Biochemist: The target is the pili assembly chaperone C-terminal domain-containing protein from Enterobacter sp. RHBSTW-00175: MSKLAASPSTPWDKLVWKTTGNTLVVSNPSPYVVRLSQQVKTLPSGNKGMLSKTWILPGETETIKMEKPVTDSQIKIFPASRFGIAVNDYTAAVNK

The starting nanobody, numbered sequentially, is: QVQLVESGGGLVQAGGSLRLSCAASGSISDIILSGWYRQAPGKQRELVATIDFNGYTAYADSVKGRFTISRDNAKNTVYLQMNSLKPEDTAVYYCRHTDLRSGKLYDYWGQGTQVTVSS

Folding the sequences together gives this model.
């Protein structure tokens, strides 16, 4: 049988973002490590927060300290390739 | 205190099927992510499958097309249907729930259930 290819080129698009009350949460449901800058920004307000580190392991979930209460429905993140090289920013939906 | 209890493991011949269940024995508030992990002797524990709060699923490449994760929210129970089992699937299988309660994450793990696939 053929061997499977390496991880997807854009694994950050698998991250799930959710707000519950005043808490913002990120979860990586995928089997791939996601690399990104610690800074996140919700849109359109520009509300900022910081991840605890520059990677999120498979199955890992983290609460995110935001500067203001989260009211936005979109989040901008700053991914890096699996080699740690910055790539274009990415915008995802924030689920309720 | 919440405890997760896995069941459904056992011995099965290659090509066979098993269905694992993971039931919570306490109060779960808001499950963000549920998953199954496995650990074979001498190896690191690896992610097998996840199901998130929206019902979206993800799988390790080694099990795609053979395993299916599902959830019964009313029972706080997660299942893993394992078809076309191979000797390489032999491992202790652990379930995991990540619960968000009052702004804090709580990570619960089961004690594991043995799955043994004979050739």
């Amino acid at each position: 049988m053929s061997k499977l290819a390496a991880s997807p080129s854009t694994p950050w698009d698998k991250l799930v973002w959710k707000t519950t009350g005043n808490t913002l949460v990120v979860s990586n449901p995928s089997p791939y490590v996601v690399r990104l800058s610690q800074q996140v920004k919700t849109l359109p307000s520009g509300n900022k927060g910081m991840l605890s580190k520059t990677w999120i392991l498979p199955g890992e979930t983290e609460t995110i300290k935001m500067e203001k209460p989260v009211t936005d429905s979109q989040i901008k993140i700053f991914p890096a390739s699996r080699f740690g090289i910055a790539v274009n920013d990415y915008t995802a939906a924030v689920n309720k | 205190q919440v405890q997760l209890v896995e069941s459904g493991g056992g011995l099965v011949q290659a090509g066979g099927s098993l269905r694992l269940s993971c039931a919570a024995s306490g109060s779960i508030s808001d499950i963000i992510l549920s998953g199954w992990y496995r650990q074979a002797p001498g190896k690191q524990r690896e992610l097998v499958a996840t199901i998130d709060f929206n019902g979206y699923t993800a799988y390790a490449d080694s099990v795609k097309g053979r395993f299916t994760i599902s959830r019964d929210n009313a029972k706080n129970t997660v299942y893993l249907q394992m078809n076309s089992l191979k000797p390489e699937d032999t491992a202790v299988y652990y379930c995991r729930h990540t619960d968000l309660r009052s702004g804090k994450l709580y990570d619960y793990w089961g004690q594991g259930t043995q799955v043994t696939v004979s050739s």

Structural biologist: Every structure and outcome here is a computed prediction, with no laboratory measurement behind it.

Biochemist: The first variant changes the binder's phenylalanine 53 to aspartate and threonine 98 to histidine. Phe53, in CDR2, packs against the target's Val16, Lys18 and Asn95; Thr98, in CDR3, against its Thr61. Which way does predicted binding move?

Structural biologist: Sharply downward. Asp53 forms a salt bridge with target Lys18, and His98 hydrogen-bonds to target Thr61, but these probably cannot repay the lost aromatic packing. The starting design remains the current lead.

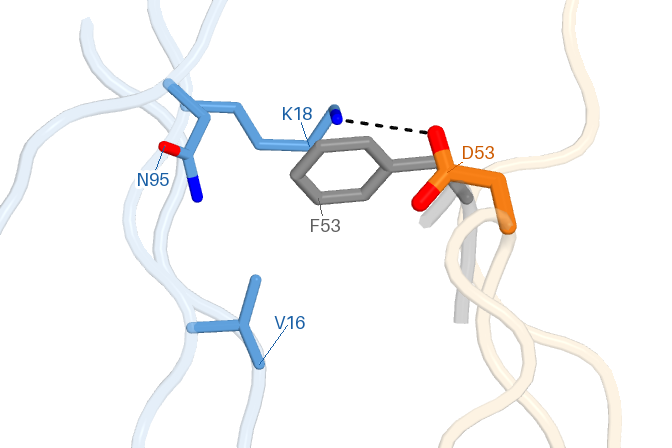
Phenylalanine 53 to aspartate, with the old side chain gray, the new one orange, and target Val16, Lys18 and Asn95 blue. Throughout, dashed lines are the polar contacts of just the one model drawn; the text goes by what most predictions agree on, which may be fewer bonds.

Biochemist: Do isoleucine 32 to leucine and glycine 103 to leucine hurt? Ile32, in CDR1, rests on target Lys18, while Gly103, in CDR3, grazes target Thr23 and Thr63.

Structural biologist: Yes, predicted binding suffers badly. Leu32 keeps the Lys18 contact and Leu103 reaches target Thr20, while binder Leu100 leaves target Val25. Such modest shifts hardly explain the drop.

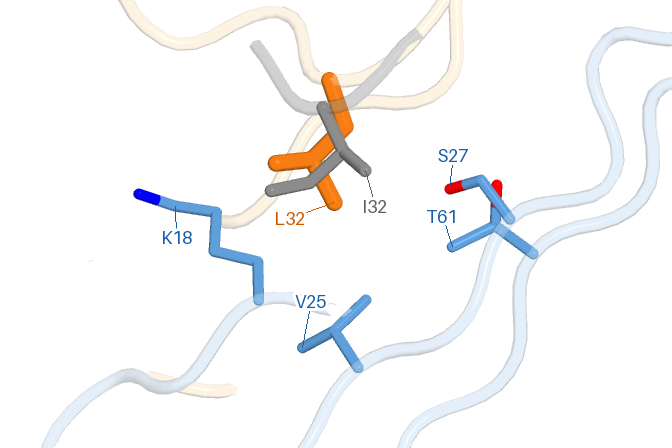
Isoleucine 32 to leucine, beside target Lys18, Val25, Ser27 and Thr61.

Biochemist: Would tyrosine 56 to threonine in CDR2, with lysine 104 to arginine in CDR3, tighten or loosen the grip? Neither original residue has a lasting target contact.

Structural biologist: Tighten it, the prediction says, and this becomes the current lead. The new residues make no lasting contact either, and binder Asn54 loses its hydrogen bond to target Asn95, so the contacts leave the gain unexplained.

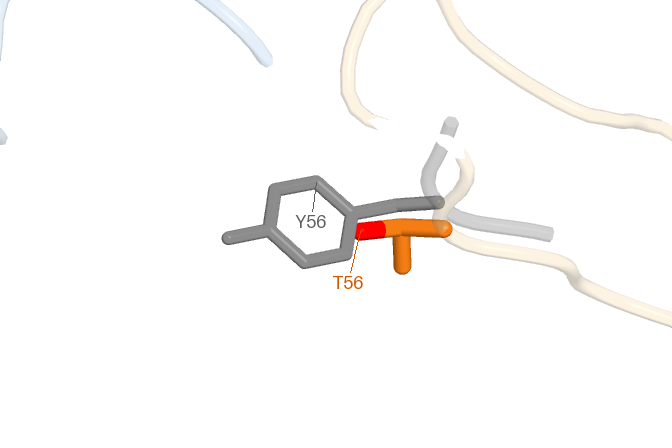
Tyrosine 56 to threonine, with no target residue near enough to draw.

Biochemist: Is a variant with aspartate 30 to asparagine and serine 102 to glycine predicted to bind more strongly? Asp30, in CDR1, brushes target Lys18; Ser102, in CDR3, has no regular partner.

Structural biologist: No, it appears comparable, so the lead stays. Asn30 only skims target Lys18 and Thr20, and Gly102 remains unengaged, suggesting both positions are peripheral.

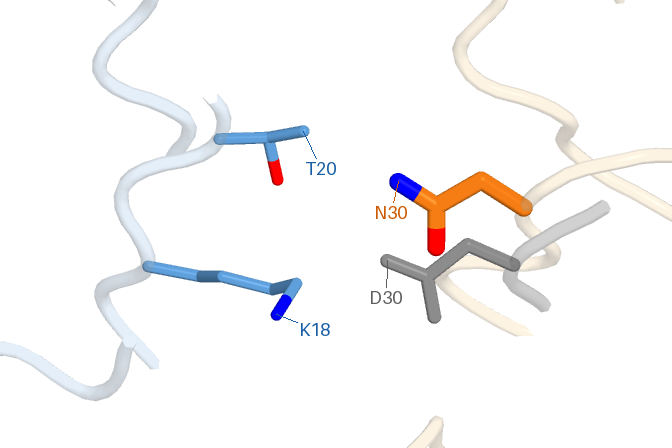
Aspartate 30 to asparagine, near target Lys18 and Thr20.

Biochemist: What's the verdict on aspartate 52 to valine and alanine 58 to glycine, both in CDR2? Asp52 grazes target Val16, and Ala58 grazes target Pro29 and Ser30.

Structural biologist: Favorable: stronger predicted binding, and both are carried forward. Val52 packs against target Val16 and Pro29, binder Thr56 now meets Val16 too, and Gly58 just brushes Pro29. That nonpolar patch plausibly prefers valine to a charged carboxylate, though the glycine may contribute.

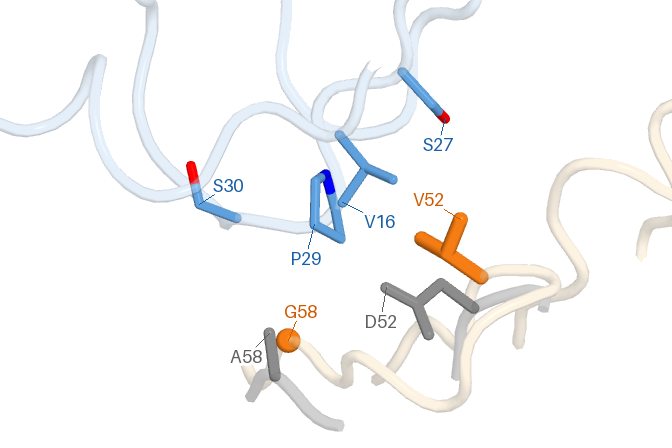
Aspartate 52 to valine and alanine 58 to glycine, with target Val16, Ser27, Pro29 and Ser30.

Biochemist: Thr50, in CDR2, packs against target Pro29 and hydrogen-bonds to its backbone. Arg96, in CDR3, bonds to target Gly59's backbone. Is threonine 50 to tyrosine with arginine 96 to leucine worse than the current lead?

Structural biologist: Yes, far worse in the prediction, which finds no reliable binding arrangement. Tyrosine may be too bulky, and leucine's side chain cannot donate a hydrogen bond.

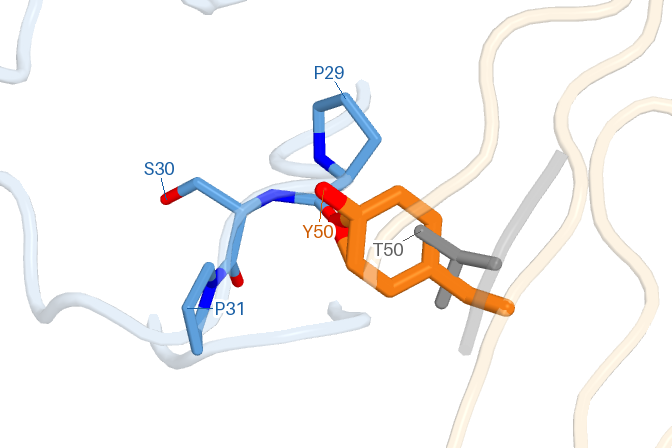
Threonine 50 to tyrosine, beside target Pro29, Ser30 and Pro31.

Biochemist: Where does binding go with threonine 50 to aspartate and asparagine 54 to methionine? Thr50 holds target Pro29, while Asn54, in CDR2, lightly touches target Val16 and Asn95.

Structural biologist: Steeply down, by prediction, with no dependable placement on the target. Aspartate cannot normally donate a hydrogen bond as threonine's hydroxyl does, which may matter here, although methionine could share the blame.

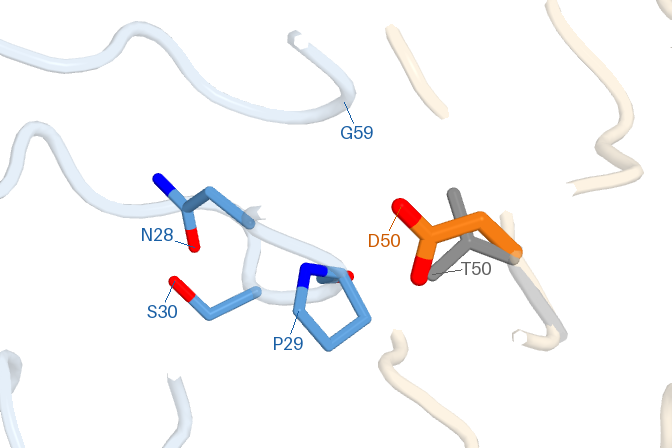
Threonine 50 to aspartate, overlaid on the earlier design's pose, with target Asn28, Pro29, Ser30 and Gly59.

Biochemist: Do glycine 58 to proline and arginine 96 to serine hurt? Gly58 skims target Pro29, and Arg96 bonds to target Gly59.

Structural biologist: Yes, predicted binding falls heavily, and the docking is uncertain. Proline may strain the binder's backbone, and serine is probably too short to replace arginine's bond.

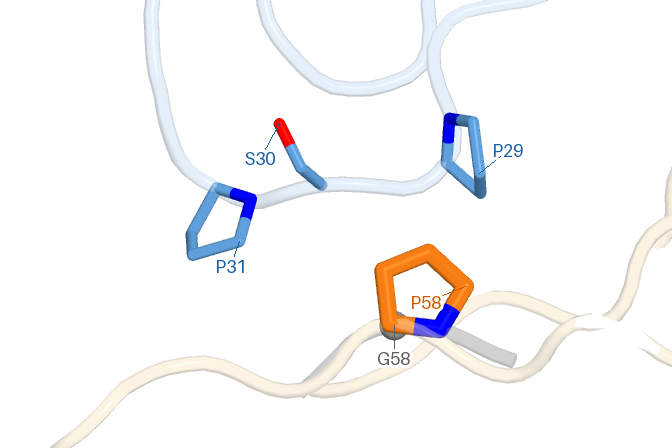
Glycine 58 to proline, superimposed on the earlier design's pose, near target Pro29, Ser30 and Pro31.

Biochemist: Would leucine 33 to asparagine and valine 52 to alanine tighten or loosen things? Leu33, in CDR1, lies against target Gly59, and Val52 against target Val16 and Pro29.

Structural biologist: Loosen them, according to the model. Asn33 hydrogen-bonds to target Ser27 and the Gly59 backbone, and Ala52 keeps valine's partners. Both offer less nonpolar surface, which the new bonds apparently fail to offset.

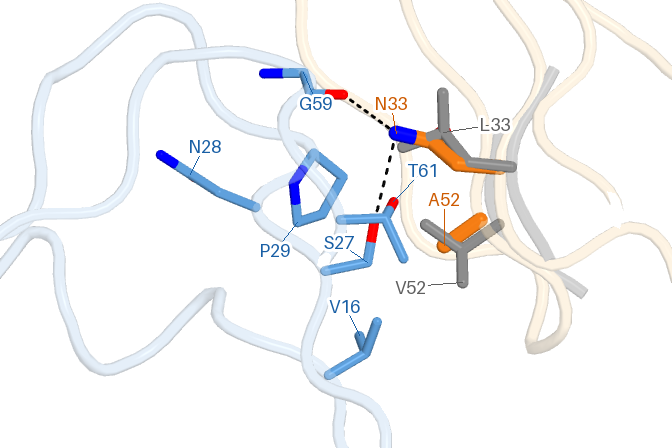
Leucine 33 to asparagine and valine 52 to alanine, with target Val16, Ser27, Pro29 and Gly59.

Biochemist: Does threonine 56 to valine, with serine 102 to glycine, give stronger predicted binding? Thr56 sits against target Val16, and Ser102 has no steady partner.

Structural biologist: No, it looks similar, and the lead is unchanged. Val56 keeps the Val16 contact and Gly102 stays free. Valine resembles threonine in shape, so the hydroxyl seems dispensable.

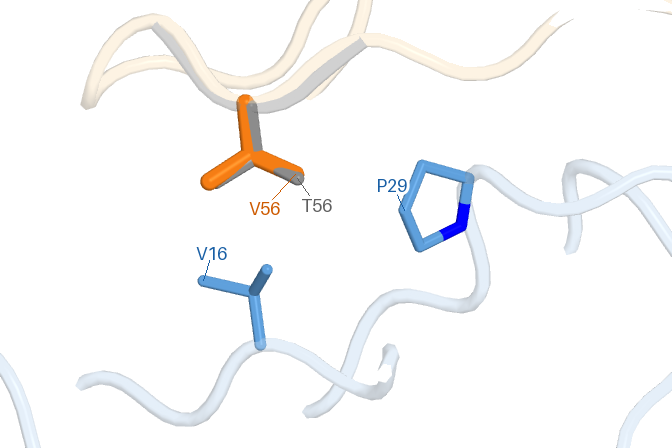
Threonine 56 to valine, near target Val16 and Pro29.

Biochemist: And the verdict on leucine 33 to arginine with leucine 100 to asparagine? Leu33 meets target Gly59; Leu100, in CDR3, covers target Val25.

Structural biologist: Unfavorable: much weaker predicted binding. Arg33 hydrogen-bonds to target Gly59 and Thr61, but Asn100 merely brushes target Thr20, and binder Thr50 and Arg96 lose their bonds to the target's backbone. Polar replacements seem to sacrifice packing and disturb those anchors.

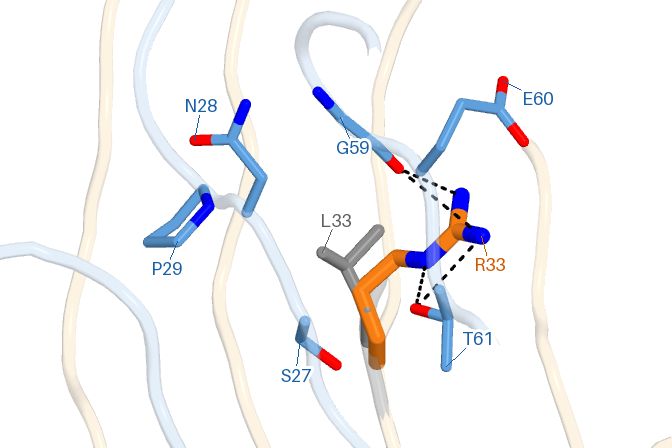
Leucine 33 to arginine, among target Ser27, Pro29, Gly59, Glu60 and Thr61.

Biochemist: Is isoleucine 32 to valine with leucine 100 to phenylalanine worse than the current lead? Ile32 now packs against target Lys18 and Thr61, and Leu100 against target Val25.

Structural biologist: No, they're predicted to be comparable, so the lead stands. Val32 makes only glancing contacts, while Phe100 spreads over target Thr20, Thr23, Val25 and Thr63. A loss and a gain may cancel.

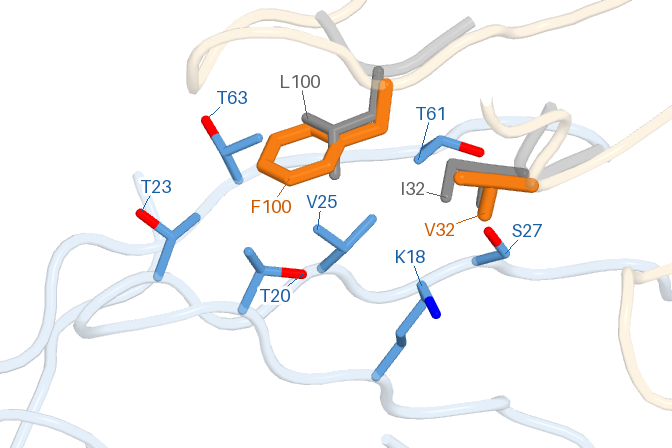
Leucine 100 to phenylalanine and isoleucine 32 to valine, with target Lys18, Thr20, Thr23, Val25 and Thr63.

Biochemist: Which direction does binding take with threonine 50 to lysine and glycine 103 to isoleucine? Thr50 bonds to target Pro29, and Gly103 grazes target Thr63.

Structural biologist: The prediction drops a long way, with no convincing complex. Tyrosine, aspartate and lysine at 50 all accompany this result, suggesting a snug site for a small hydroxyl-bearing residue, though none is tested alone.

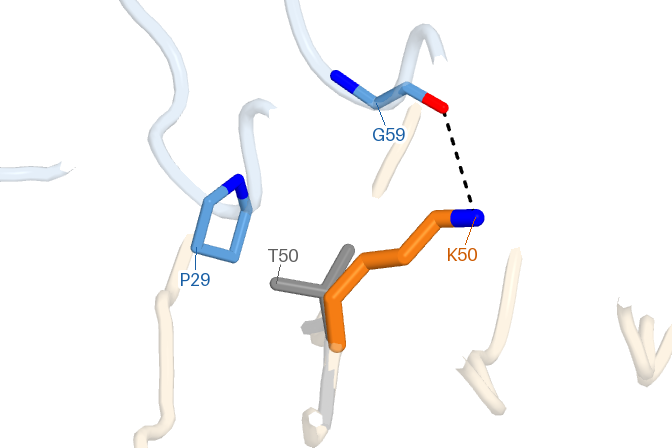
Threonine 50 to lysine, beside target Pro29 and Gly59.

Biochemist: Do isoleucine 32 to phenylalanine and leucine 105 to serine hurt? Ile32 contacts target Lys18 and Thr61; Leu105, in CDR3, lies along target Thr61, Glu62 and Thr63.

Structural biologist: Yes, binding is predicted to weaken. Phe32 adds contacts with target Val16, Val25, Val26 and Ser27, but binder Phe53 leaves Val16, and Ser105 scarcely reaches its strand. Losing leucine's packing may outweigh the ring's broader reach.

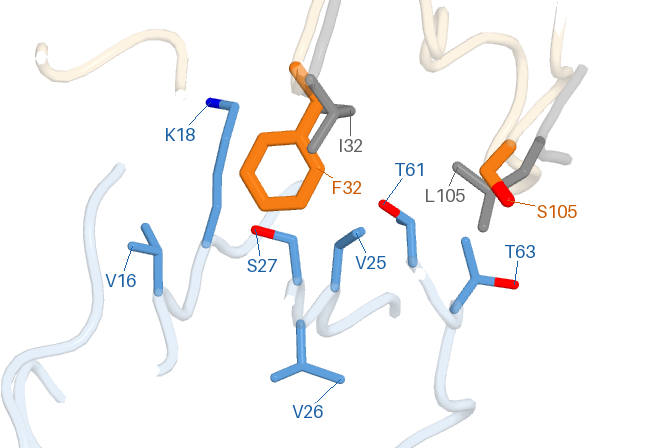
Isoleucine 32 to phenylalanine and leucine 105 to serine, with target Val16, Lys18, Val25, Thr61 and Thr63.

Biochemist: Would glycine 58 to isoleucine and leucine 100 to tyrosine tighten or loosen the hold? Gly58 brushes target Pro29, and Leu100 rests on target Val25.

Structural biologist: Loosen it, in the model. Ile58 packs against target Lys14, Pro29 and Ser30, and Tyr100 keeps Val25 while hydrogen-bonding to target Thr20. However, binder Thr56 loses target Val16. Since a ring at 100 seems tolerated, I suspect bulk at 58.

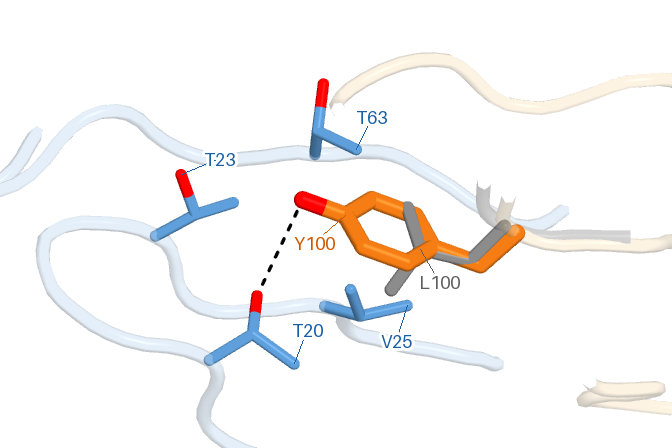
Leucine 100 to tyrosine, near target Thr20, Thr23, Val25 and Thr63.

Biochemist: Is aspartate 99 to leucine with serine 102 to glycine predicted to bind better? Neither CDR3 residue touches the target consistently.

Structural biologist: No, about equally, and the lead is kept. Binder Leu33 regains a contact with target Pro29, but neither replacement engages the target, which probably explains the indifference.

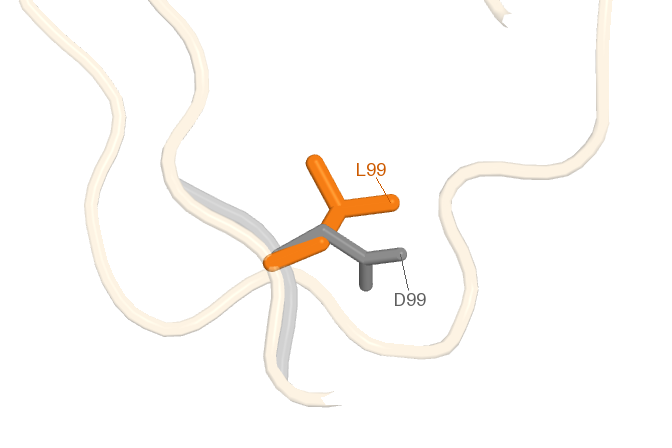
Aspartate 99 to leucine, with no target residue within drawing range.

Biochemist: What's the verdict on leucine 33 to serine and leucine 105 to tyrosine? Leu33 leans on target Gly59, and Leu105 on target Thr61 through Thr63.

Structural biologist: Unfavorable: a large predicted loss. Ser33 only skims target Gly59 and Thr61, Tyr105 retains just Thr61, and binder Thr50 loses its bond to target Pro29. The leucines presumably fit these surfaces better.

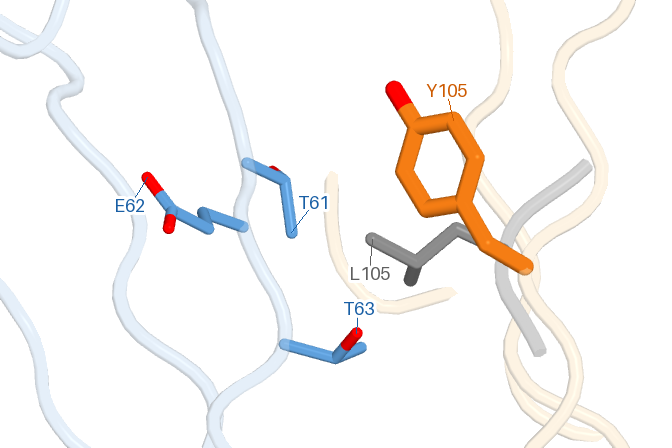
Leucine 105 to tyrosine, beside target Thr61, Glu62 and Thr63.

Biochemist: Is threonine 56 to valine with glycine 103 to leucine worse than the current lead? Thr56 meets target Val16, and Gly103 grazes target Thr63.

Structural biologist: No, predicted binding is comparable, and the lead holds. Val56 keeps Val16, while Leu103 brushes target Thr20, Thr23 and Thr63. That tolerance points to Leu32 as the second variant's problem, although the background differs.

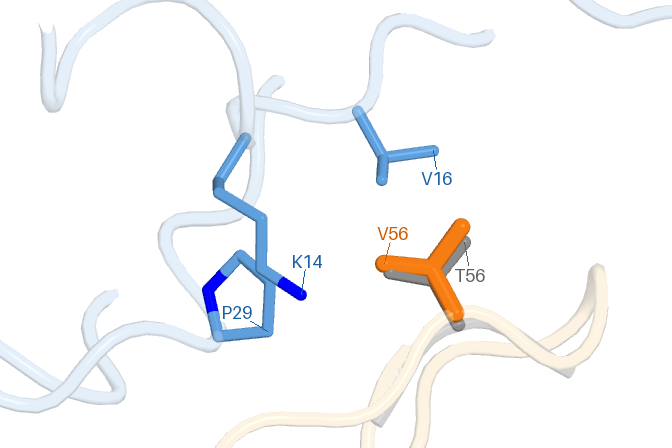
Threonine 56 to valine, with target Lys14, Val16 and Pro29.

Biochemist: Where does binding move with arginine 96 to tyrosine and leucine 105 to tryptophan? Arg96 bonds to target Gly59's backbone, and Leu105 lines target Thr61 through Thr63.

Structural biologist: Far downward in the prediction, with no trustworthy pose. Tyrosine likely cannot reproduce arginine's bond, and tryptophan may crowd the target's strand.

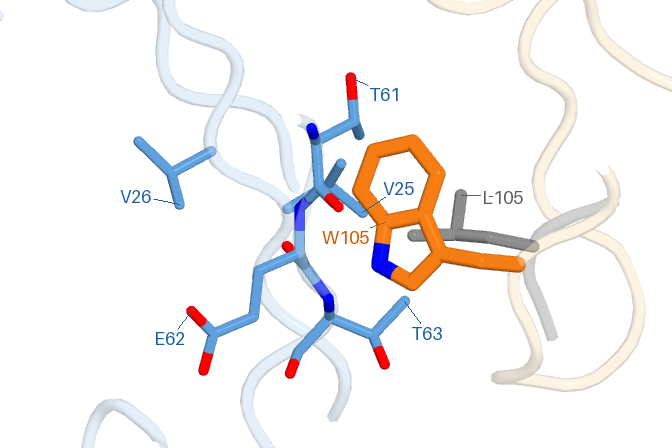
Leucine 105 to tryptophan, laid onto the earlier design's pose, with target Val25, Thr61, Glu62 and Thr63.

Biochemist: Which design comes out best overall?

Structural biologist: The one carrying tyrosine 56 to threonine, lysine 104 to arginine, aspartate 52 to valine and alanine 58 to glycine. It is predicted to bind far better than the start, with a confidently modelled interface: QVQLVESGGGLVQAGGSLRLSCAASGSISDIILSGWYRQAPGKQRELVATIVFNGTTGYADSVKGRFTISRDNAKNTVYLQMNSLKPEDTAVYYCRHTDLRSGRLYDYWGQGTQVTVSS

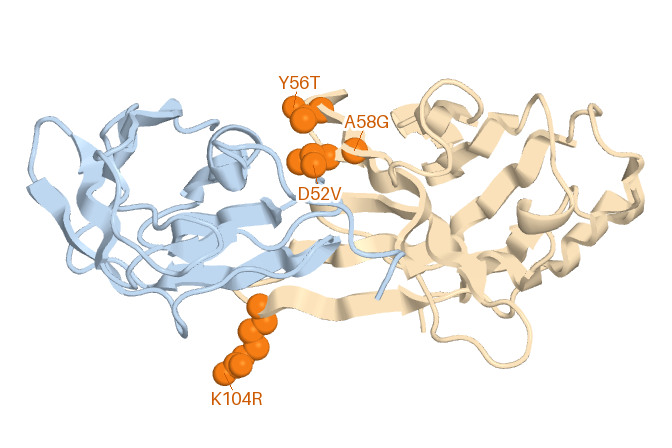
The final complex, target pale blue and binder pale orange, with side chains that differ from the start as orange spheres.

Biochemist: What does this target want from a binder?

Structural biologist: The predictions favor nonpolar packing around hydrogen bonds to its backbone, though paired replacements make individual assignments tentative. The binder's small Thr50 bonds to target Pro29, and its long Arg96 to target Gly59. Hydrophobic Val52 and aromatic Phe53 cover the target's Val16 region, helped by threonine or valine at 56. Binder Ile32 meets target Lys18 and Thr61, Leu33 meets Gly59, leucine or perhaps phenylalanine at 100 covers Val25, and Thr98 and Leu105 sit on the Thr61 strand. In the framework, never varied, Leu47 contacts target Pro58 and Asp61 bonds to target Tyr32.

Binder positions 30, 99 and 102 look permissive. The predictions argue against replacing Thr50 or Arg96, adding bulk at 58, putting serine or large rings at 105, and trading hydrophobic residues at 33, 53 or 100 for small or charged polar ones, even when new hydrogen bonds or salt bridges appear.